# Minibinder design against a flavin reductase family protein

The target is a flavin reductase family protein from Actinomycetes.

Target sequence: MVKTMATSAQHPPGAPAWAPAPAPAPAELDAGTLRQAFGAYPTGVVAISALRGNEPVGFAASSFVSISLQPPMAAVSVARTSTTWPLLAEASVLGLSVLSHGQGALCRRLASRDGNRFDGVSWQPTAEGAVLIEDAALWLTARVNAVYDGGDHEIVLMELLTAELFSGVEPLVFHTSQFRELIPHG

Starting binder sequence: SSDPLLDDAERLYEELVRDGADEADIADLRSLIRGVQGEAENRQIMYHFLGEAVIELREKYARQ

This is the structural model for those sequences.
Amino acid sequence: MVKTMATSAQHPPGAPAWAPAPAPAPAELDAGTLRQAFGAYPTGVVAISALRGNEPVGFAASSFVSISLQPPMAAVSVARTSTTWPLLAEASVLGLSVLSHGQGALCRRLASRDGNRFDGVSWQPTAEGAVLIEDAALWLTARVNAVYDGGDHEIVLMELLTAELFSGVEPLVFHTSQFRELIPHG
Amino acid sequence: SSDPLLDDAERLYEELVRDGADEADIADLRSLIRGVQGEAENRQIMYHFLGEAVIELREKYARQ
Repeated sequence: MVKTMATSAQHPPGAPAWAPAPAPAPAELDAGTLRQAFGAYPTGVVAISALRGNEPVGFAASSFVSISLQPPMAAVSVARTSTTWPLLAEASVLGLSVLSHGQGALCRRLASRDGNRFDGVSWQPTAEGAVLIEDAALWLTARVNAVYDGGDHEIVLMELLTAELFSGVEPLVFHTSQFRELIPHG
Repeated sequence: SSDPLLDDAERLYEELVRDGADEADIADLRSLIRGVQGEAENRQIMYHFLGEAVIELREKYARQ
């Protein structure tokens, strides 16, 4: 299904053929248009998780961004409608697991509101109550530093406490609203 | 339309119900539609899974 180029406009009836085409109107920035536009920026997926009591609680975010090396900081944005974030915001230390390319099914569960998101998932707790998911590409632990208004989201700034990189593990990559496989350069 | 993937998914859902498709496929597609409409922790990620399901189900049930 191929669409005609958007910048080449038909002239209105009655306009001379030599007249320049009118400038395109600004695109309407509704949620669907923005979702598609944001998909052009490739991301990973991070699971943000911690114990509540003895049970893991967590969700998936595609908004992880590194912020600072000194002090070590990162951020995620969290929808204000999240029913999971209020539970995690009470934790003293959060686990951040960068999901690997084979963890798409887990990503779907963690993006959903399913009550048994961690059923069958291999994870381990830290002494501080963070939850780290096995087979991830990267483990981070963090504590919330500040929370900022981000419209329909909150921007959660975190101080990073620990990091463990699993160099042979390929990440789950999200681009154009699709999961992508990375091809190594040899 | 402002949400062409959701529109296509809803049309497919109606087609599958009308044609008596596999109940598991119908239930999974319904779950994904509801997930992007506000029953998800991350709608952007749920839109990905909806898109994959529409492609896969249209191929599974295609009669060319």

However plausible they look, all structures and binding effects here are computed predictions, not measurements.

Round 1. The binder mutations are Glu41Leu + Phe49Tyr, and predicted binding is greatly weakened relative to the starting design. The binder's loop residue Glu41 hydrogen-bonds to target Ser82, Thr83 and Thr84 and forms a salt bridge with Arg117. Binder Phe49, in helix 3, rests against target Gly104, Arg108 and Phe179. The variant cannot be placed reliably on the target. Leucine's inability to keep the polar network is a likely cause, though the tyrosine may contribute.

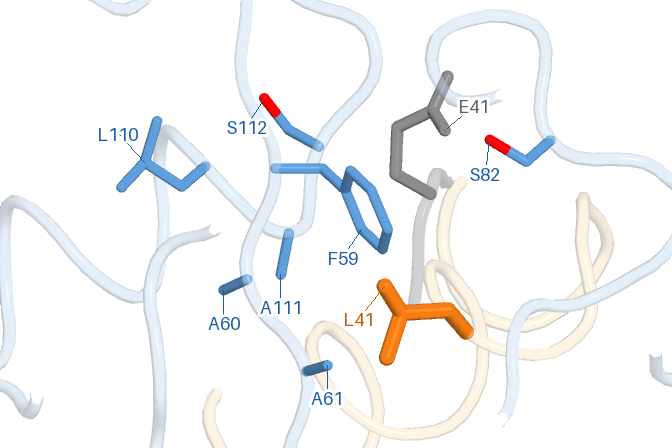
Glu41Leu overlaid on the earlier pose, with the old side chain gray, the new one orange, and target residues including Phe59, Ser82 and Ala111 blue. The close-ups each come from a single predicted structure, whose polar contacts are dashed; the discussion ignores those that don't recur across predictions.

Round 2. The His48Tyr + Glu52Gln variant is predicted to bind more tightly than the running best, and both helix 3 mutations are carried forward. Binder Tyr48 keeps histidine's packing with target Phe174 and Ser177 and reaches Gly39, giving up Gln178, Phe179 and a hydrogen bond to Ser177. Binder position 52, previously without a stable contact, now meets target Phe179 and bonds backbone to backbone with Ser177. The larger ring, the removed charge or both could be responsible.

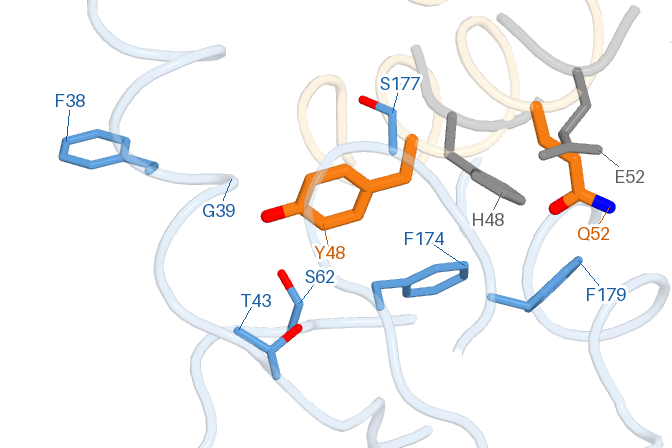
His48Tyr + Glu52Gln, with target Gly39, Phe174, Ser177 and Phe179.

Round 3. After Ser2Tyr + Glu41Asp + Gln44Met, modelled affinity is reduced. Binder Asp41 still reaches target Ser82, Thr84 and Arg117, but loses the bonds to Thr83 and a salt bridge with Arg113, suggesting that aspartate is too short for the whole network. Binder Met44, in helix 3, touches target Arg35 and Phe38 but lacks glutamine's hydrogen bond to the Arg35 backbone. Binder position 2 only grazes the target either way.

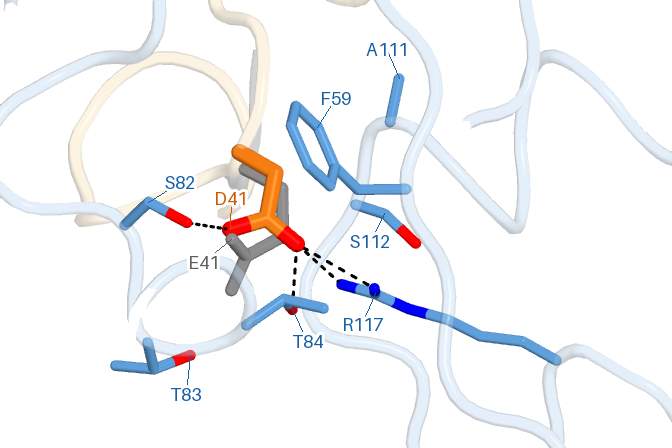
Glu41Asp, with target Ser82, Thr83, Thr84 and Arg117.

Round 4. With Leu6Phe + Glu39Phe + Ile45Glu introduced, computed affinity falls sharply, and no dependable binding mode emerges. Binder Ile45, in helix 3, ordinarily sits among target Ala60, Ala61, Ser62, Cys107 and Ala111. Burying a carboxylate in this mostly nonpolar pocket is probably the main cost, since binder Leu6 and Glu39 have little or no contact to lose.

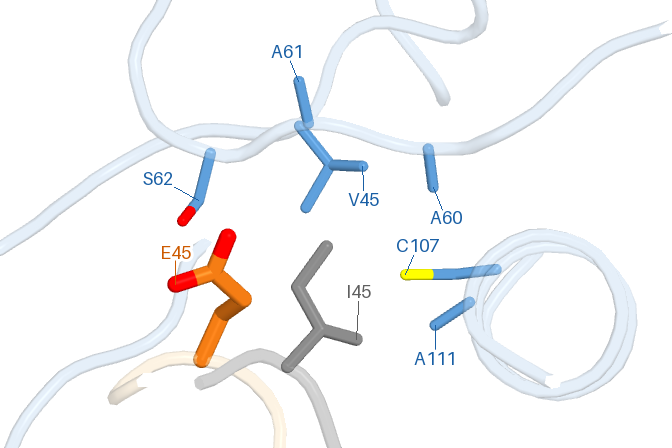
Ile45Glu overlaid on the earlier pose, with target Ala60, Ala61, Cys107 and Ala111.

Round 5. For Ser2Asp + Asn42Asp + Arg43Pro, the prediction is improved binding, and all three join the running best. Binder loop position 42 moves its hydrogen bond from the backbone of target Ala60 to that of Ser62, keeping its backbone link to Ala111. Binder Pro43 brushes target Ala79, where arginine has no lasting contact. Aspartate followed by proline often stabilizes the start of a helix, which may help helix 3 here. The gain comes despite binder Asp2 lying near the like-charged target Asp30.

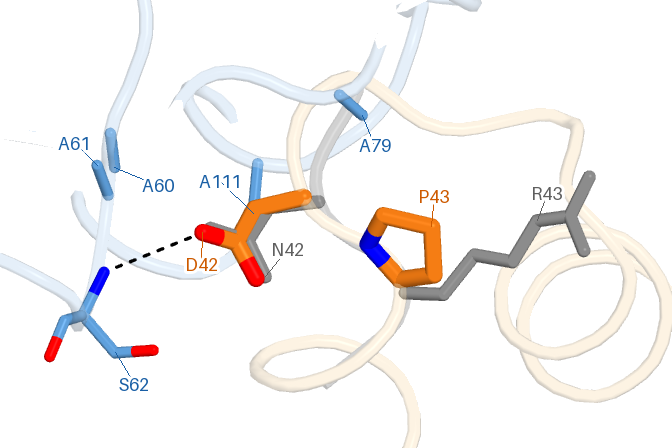
Asn42Asp + Arg43Pro, with target Ala60, Ser62, Ala79 and Ala111.

Round 6. The Asp28Glu + Gln37Ala + Leu50Met variant is expected to bind less tightly than the running best. Binder position 28, in helix 2, keeps its salt bridge with target Arg108, and the other two positions have no stable target contact before or after. Binder Glu41 loses its hydrogen bonds to target Thr83, which may matter, but contacts at the mutated sites do not explain the decline.

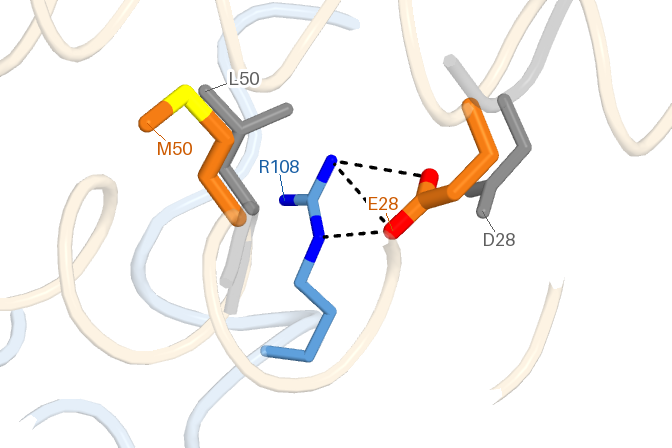
Asp28Glu + Leu50Met, with target Arg108.

Round 7. After Glu39Asp + Ile45Glu + Gln52Glu, predicted affinity is greatly reduced, leaving no trustworthy pose. In the running best, binder Glu39 and Gln52 only skim target Arg113 and Ser177, respectively, whereas binder Ile45 fills its pocket. Ile45Glu is the mutation shared with round 4, strengthening the inference that this pocket rejects an acid.

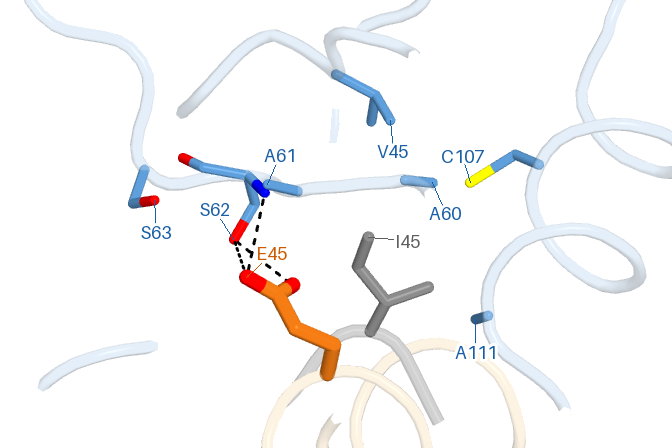
Ile45Glu, with target Val45, Ala60, Ala61, Cys107 and Ala111.

Round 8. With Asp2Leu + Asp3Trp + Met46Leu introduced, modelled affinity falls. Near the binder's N-terminus, Trp3 lies against target Ala31 and Gly32 but forfeits aspartate's salt bridge with Arg35. In helix 3, binder Leu46 keeps target Ala111 and Ser112 but lacks methionine's reach to Arg108. Either loss could outweigh any relief from removing binder Asp2's charge beside target Asp30.

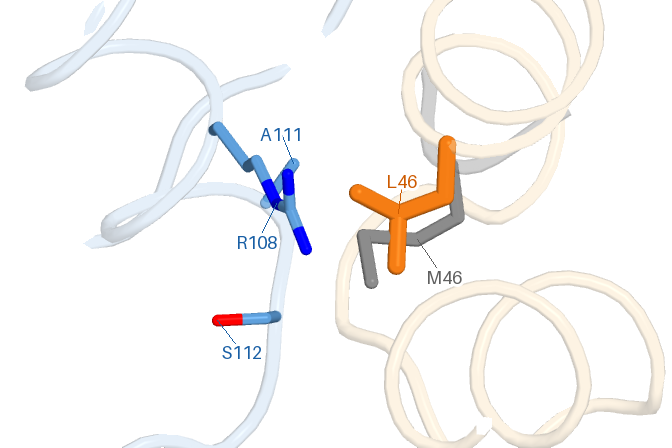
Met46Leu, with target Arg108, Ala111 and Ser112.

Round 9. The mutations are Gln44Ile + Leu50Met + Gln52Glu, and computed binding is much weaker than for the running best. Binder Ile44 cannot make glutamine's hydrogen bond to the target Arg35 backbone and only grazes Phe38 and Ser62. Binder Met50 stays off the interface, Glu52 remains marginal, and Met46 loses contact with target Arg108. The missing hydrogen bond is a plausible cause, though the restored charge at 52 may also count.

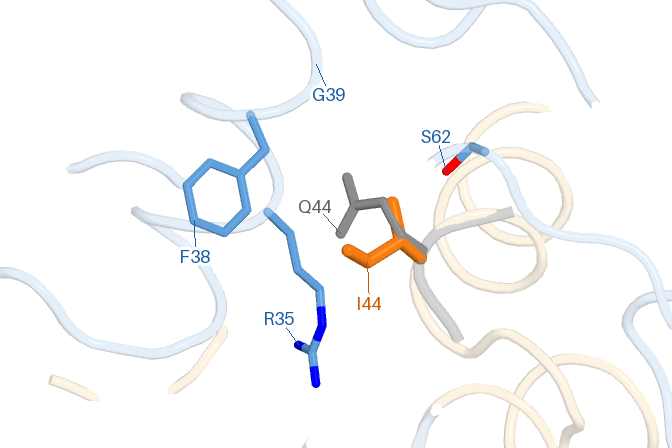
Gln44Ile, with target Arg35, Phe38, Gly39 and Ser62.

Round 10. The Asp2Phe + Gln44Ile + Tyr48Asn variant is predicted to bind far less tightly than the running best. Binder Ile44 again lacks the bond to target Arg35, while the smaller Asn48 keeps target Phe174 and Ser177 but not Gly39. Binder Asp42 also loses its bond to target Ser62. A new backbone hydrogen bond from binder Phe2 to target Asp30 apparently cannot compensate.

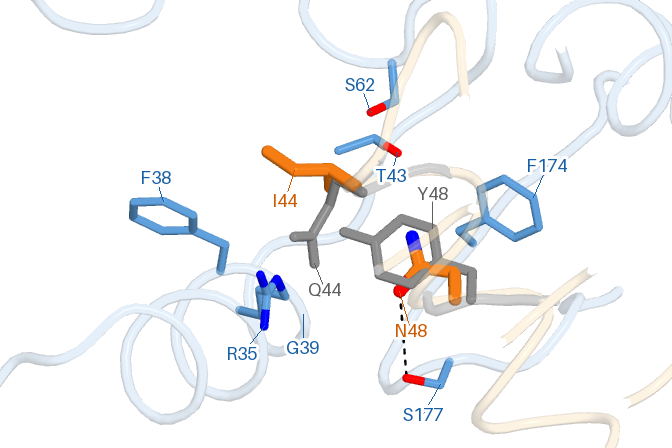
Gln44Ile + Tyr48Asn, with target Arg35, Gly39, Ser62 and Phe174.

Round 11. After Asp28Glu + Gly51Tyr + Ala53Phe, expected affinity is improved, and all three are kept. Binder Tyr51 gives helix 3 a contact with target Ser177 that glycine lacks, while binder position 53 remains off the interface. Binder Glu28 retains the salt bridge with target Arg108, to which binder Ser31 adds a hydrogen bond. That arrangement also appears in the weaker round 6 variant, so the new tyrosine is an attractive explanation, but it is not tested alone.

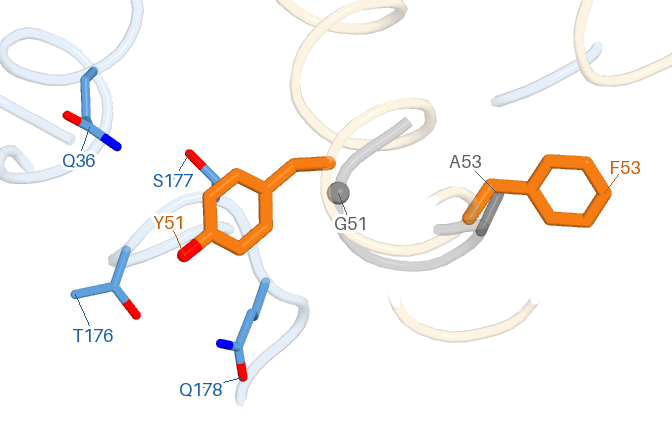
Gly51Tyr + Ala53Phe, with target Gln36, Thr176, Ser177 and Gln178.

Round 12. With Gln37Ala + Tyr48Asn introduced, predicted affinity falls. Binder Asn48 gains a hydrogen bond to target Ser177 but again loses Gly39, and binder Gln44 loses its bond to the target Arg35 backbone. The ring's bulk seems worth more than the new polar contact. Binder position 37 has no stable target contact, yet Gln37Ala also features in round 6 and cannot be cleared.

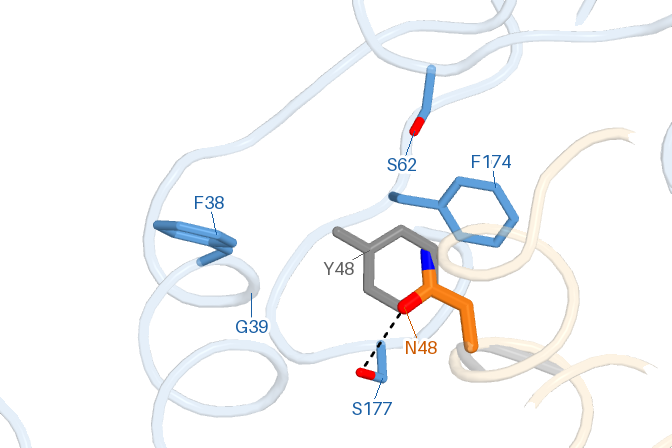
Tyr48Asn, with target Gly39, Phe174 and Ser177.

Round 13. For Glu41Gly + Ile45Asp, the prediction is severely weakened binding, with no reliable placement on the target. Glycine removes the side chain that ties the binder's loop to target Ser82, Thr83, Thr84 and Arg117. Aspartate brings a charge to the pocket that isoleucine fills between target Ala61, Cys107 and Ala111. Either change might be enough.

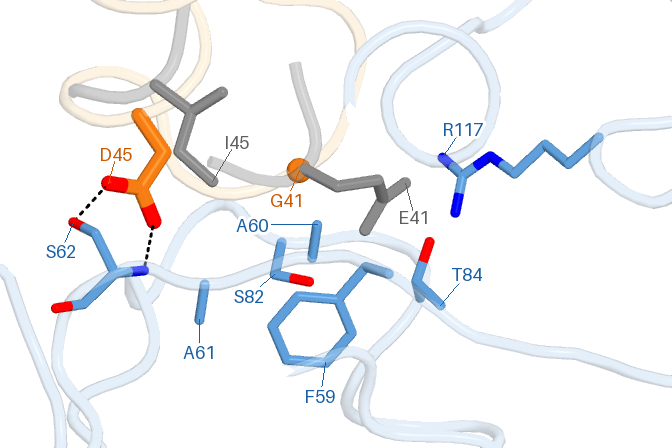
Glu41Gly + Ile45Asp, with target Ala61, Ser82, Thr84 and Arg117.

Round 14. The Val17Met + Arg30Gln + Arg34Gln variant is modelled to bind about as tightly as the running best and is not adopted. These positions in binder helices 1 and 2 make no persistent target contact in either form, which probably explains their tolerance.

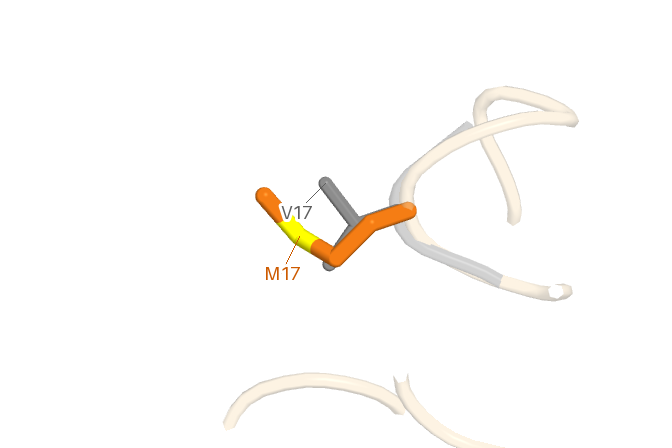
Val17Met, with no target residue near enough to draw.

Round 15. After Glu28Arg + Ala40Leu + Tyr47Ser, computed affinity is greatly reduced, and the pose becomes uncertain. The earlier contacts suggest several causes. Binder Arg28 replaces the acid paired with target Arg108 with a like charge, and binder Ser47 removes a helix 3 ring that rests on target Arg35. Binder Leu40 adds bulk where the loop's alanine lightly touches target Ala111 and Arg113.

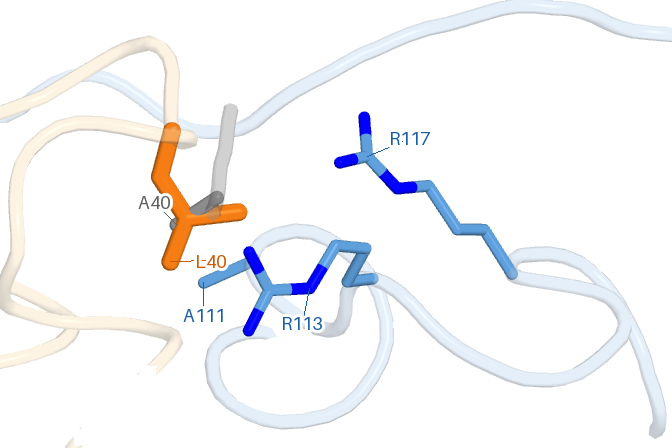
Ala40Leu overlaid on the earlier pose, with target Ala111, Arg113 and Arg117.

Round 16. With Glu39Asp + Ile55Glu introduced, predicted affinity holds about steady, and the running best stands. Binder Asp39 turns a glancing loop contact with target Arg113 into a salt bridge, and binder Glu55, in helix 3, newly brushes target Gln178. Salt bridges at an interface's edge often gain little over contact with water, which may apply here.

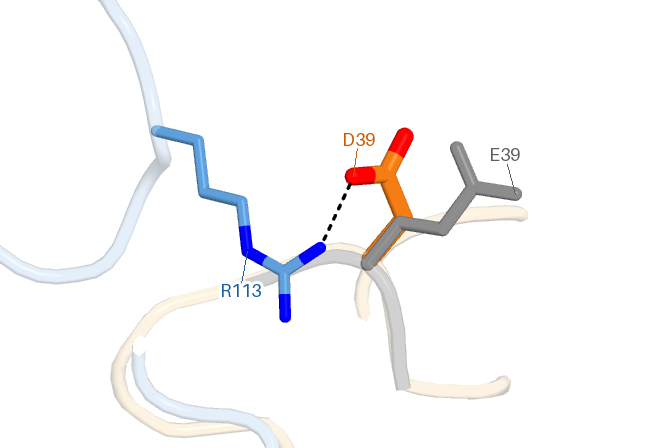
Glu39Asp, with target Arg113.

The best design overall comes from round 11 and is predicted to bind far better than the start, with a confidently modelled interface. It carries Ser2Asp + Asp28Glu + Asn42Asp + Arg43Pro + His48Tyr + Gly51Tyr + Glu52Gln + Ala53Phe.

Final binder sequence: SDDPLLDDAERLYEELVRDGADEADIAELRSLIRGVQGEAEDPQIMYYFLYQFVIELREKYARQ

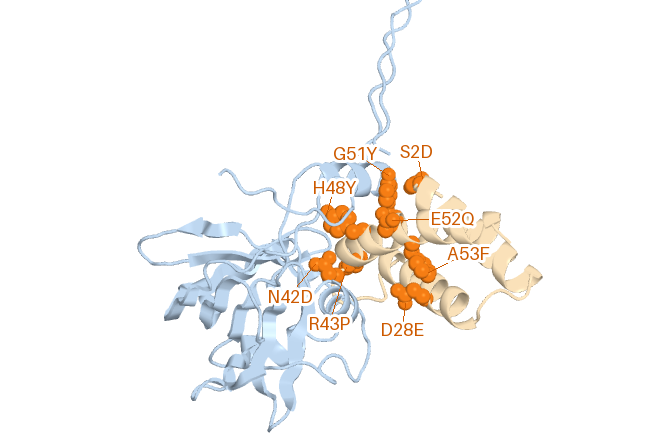
The final complex, with the target pale blue, the binder pale orange, and side chains that differ from the start as orange spheres.

The predictions favor a binder built around two anchors, although every round changes several residues and individual roles remain inferences. Binder position 41 suits a glutamate, long enough to engage target Ser82, Thr83, Thr84 and Arg117 together. Binder position 45 suits a nonpolar side chain such as isoleucine, seated among target Ala60, Ala61, Cys107 and Ala111.

Around these anchors, the favored design holds two target arginines. Target Arg35 takes a salt bridge from binder Asp3, a hydrogen bond to its backbone from binder Gln44, and packing from binder Tyr47. Target Arg108 takes an acid at binder position 28 and packing from binder Leu32, Met46 and Phe49. The predictions also favor binder Asp42 and Pro43 at the start of helix 3, and tyrosines at binder positions 48 and 51 against the target loop carrying Phe174 and Ser177.

They argue against acids at binder position 45, shortening or neutralizing Glu41, nonpolar replacements for Gln44, and shrinking Tyr48 to asparagine. On thinner evidence, they also discourage removing the acids that face target Arg35 and Arg108.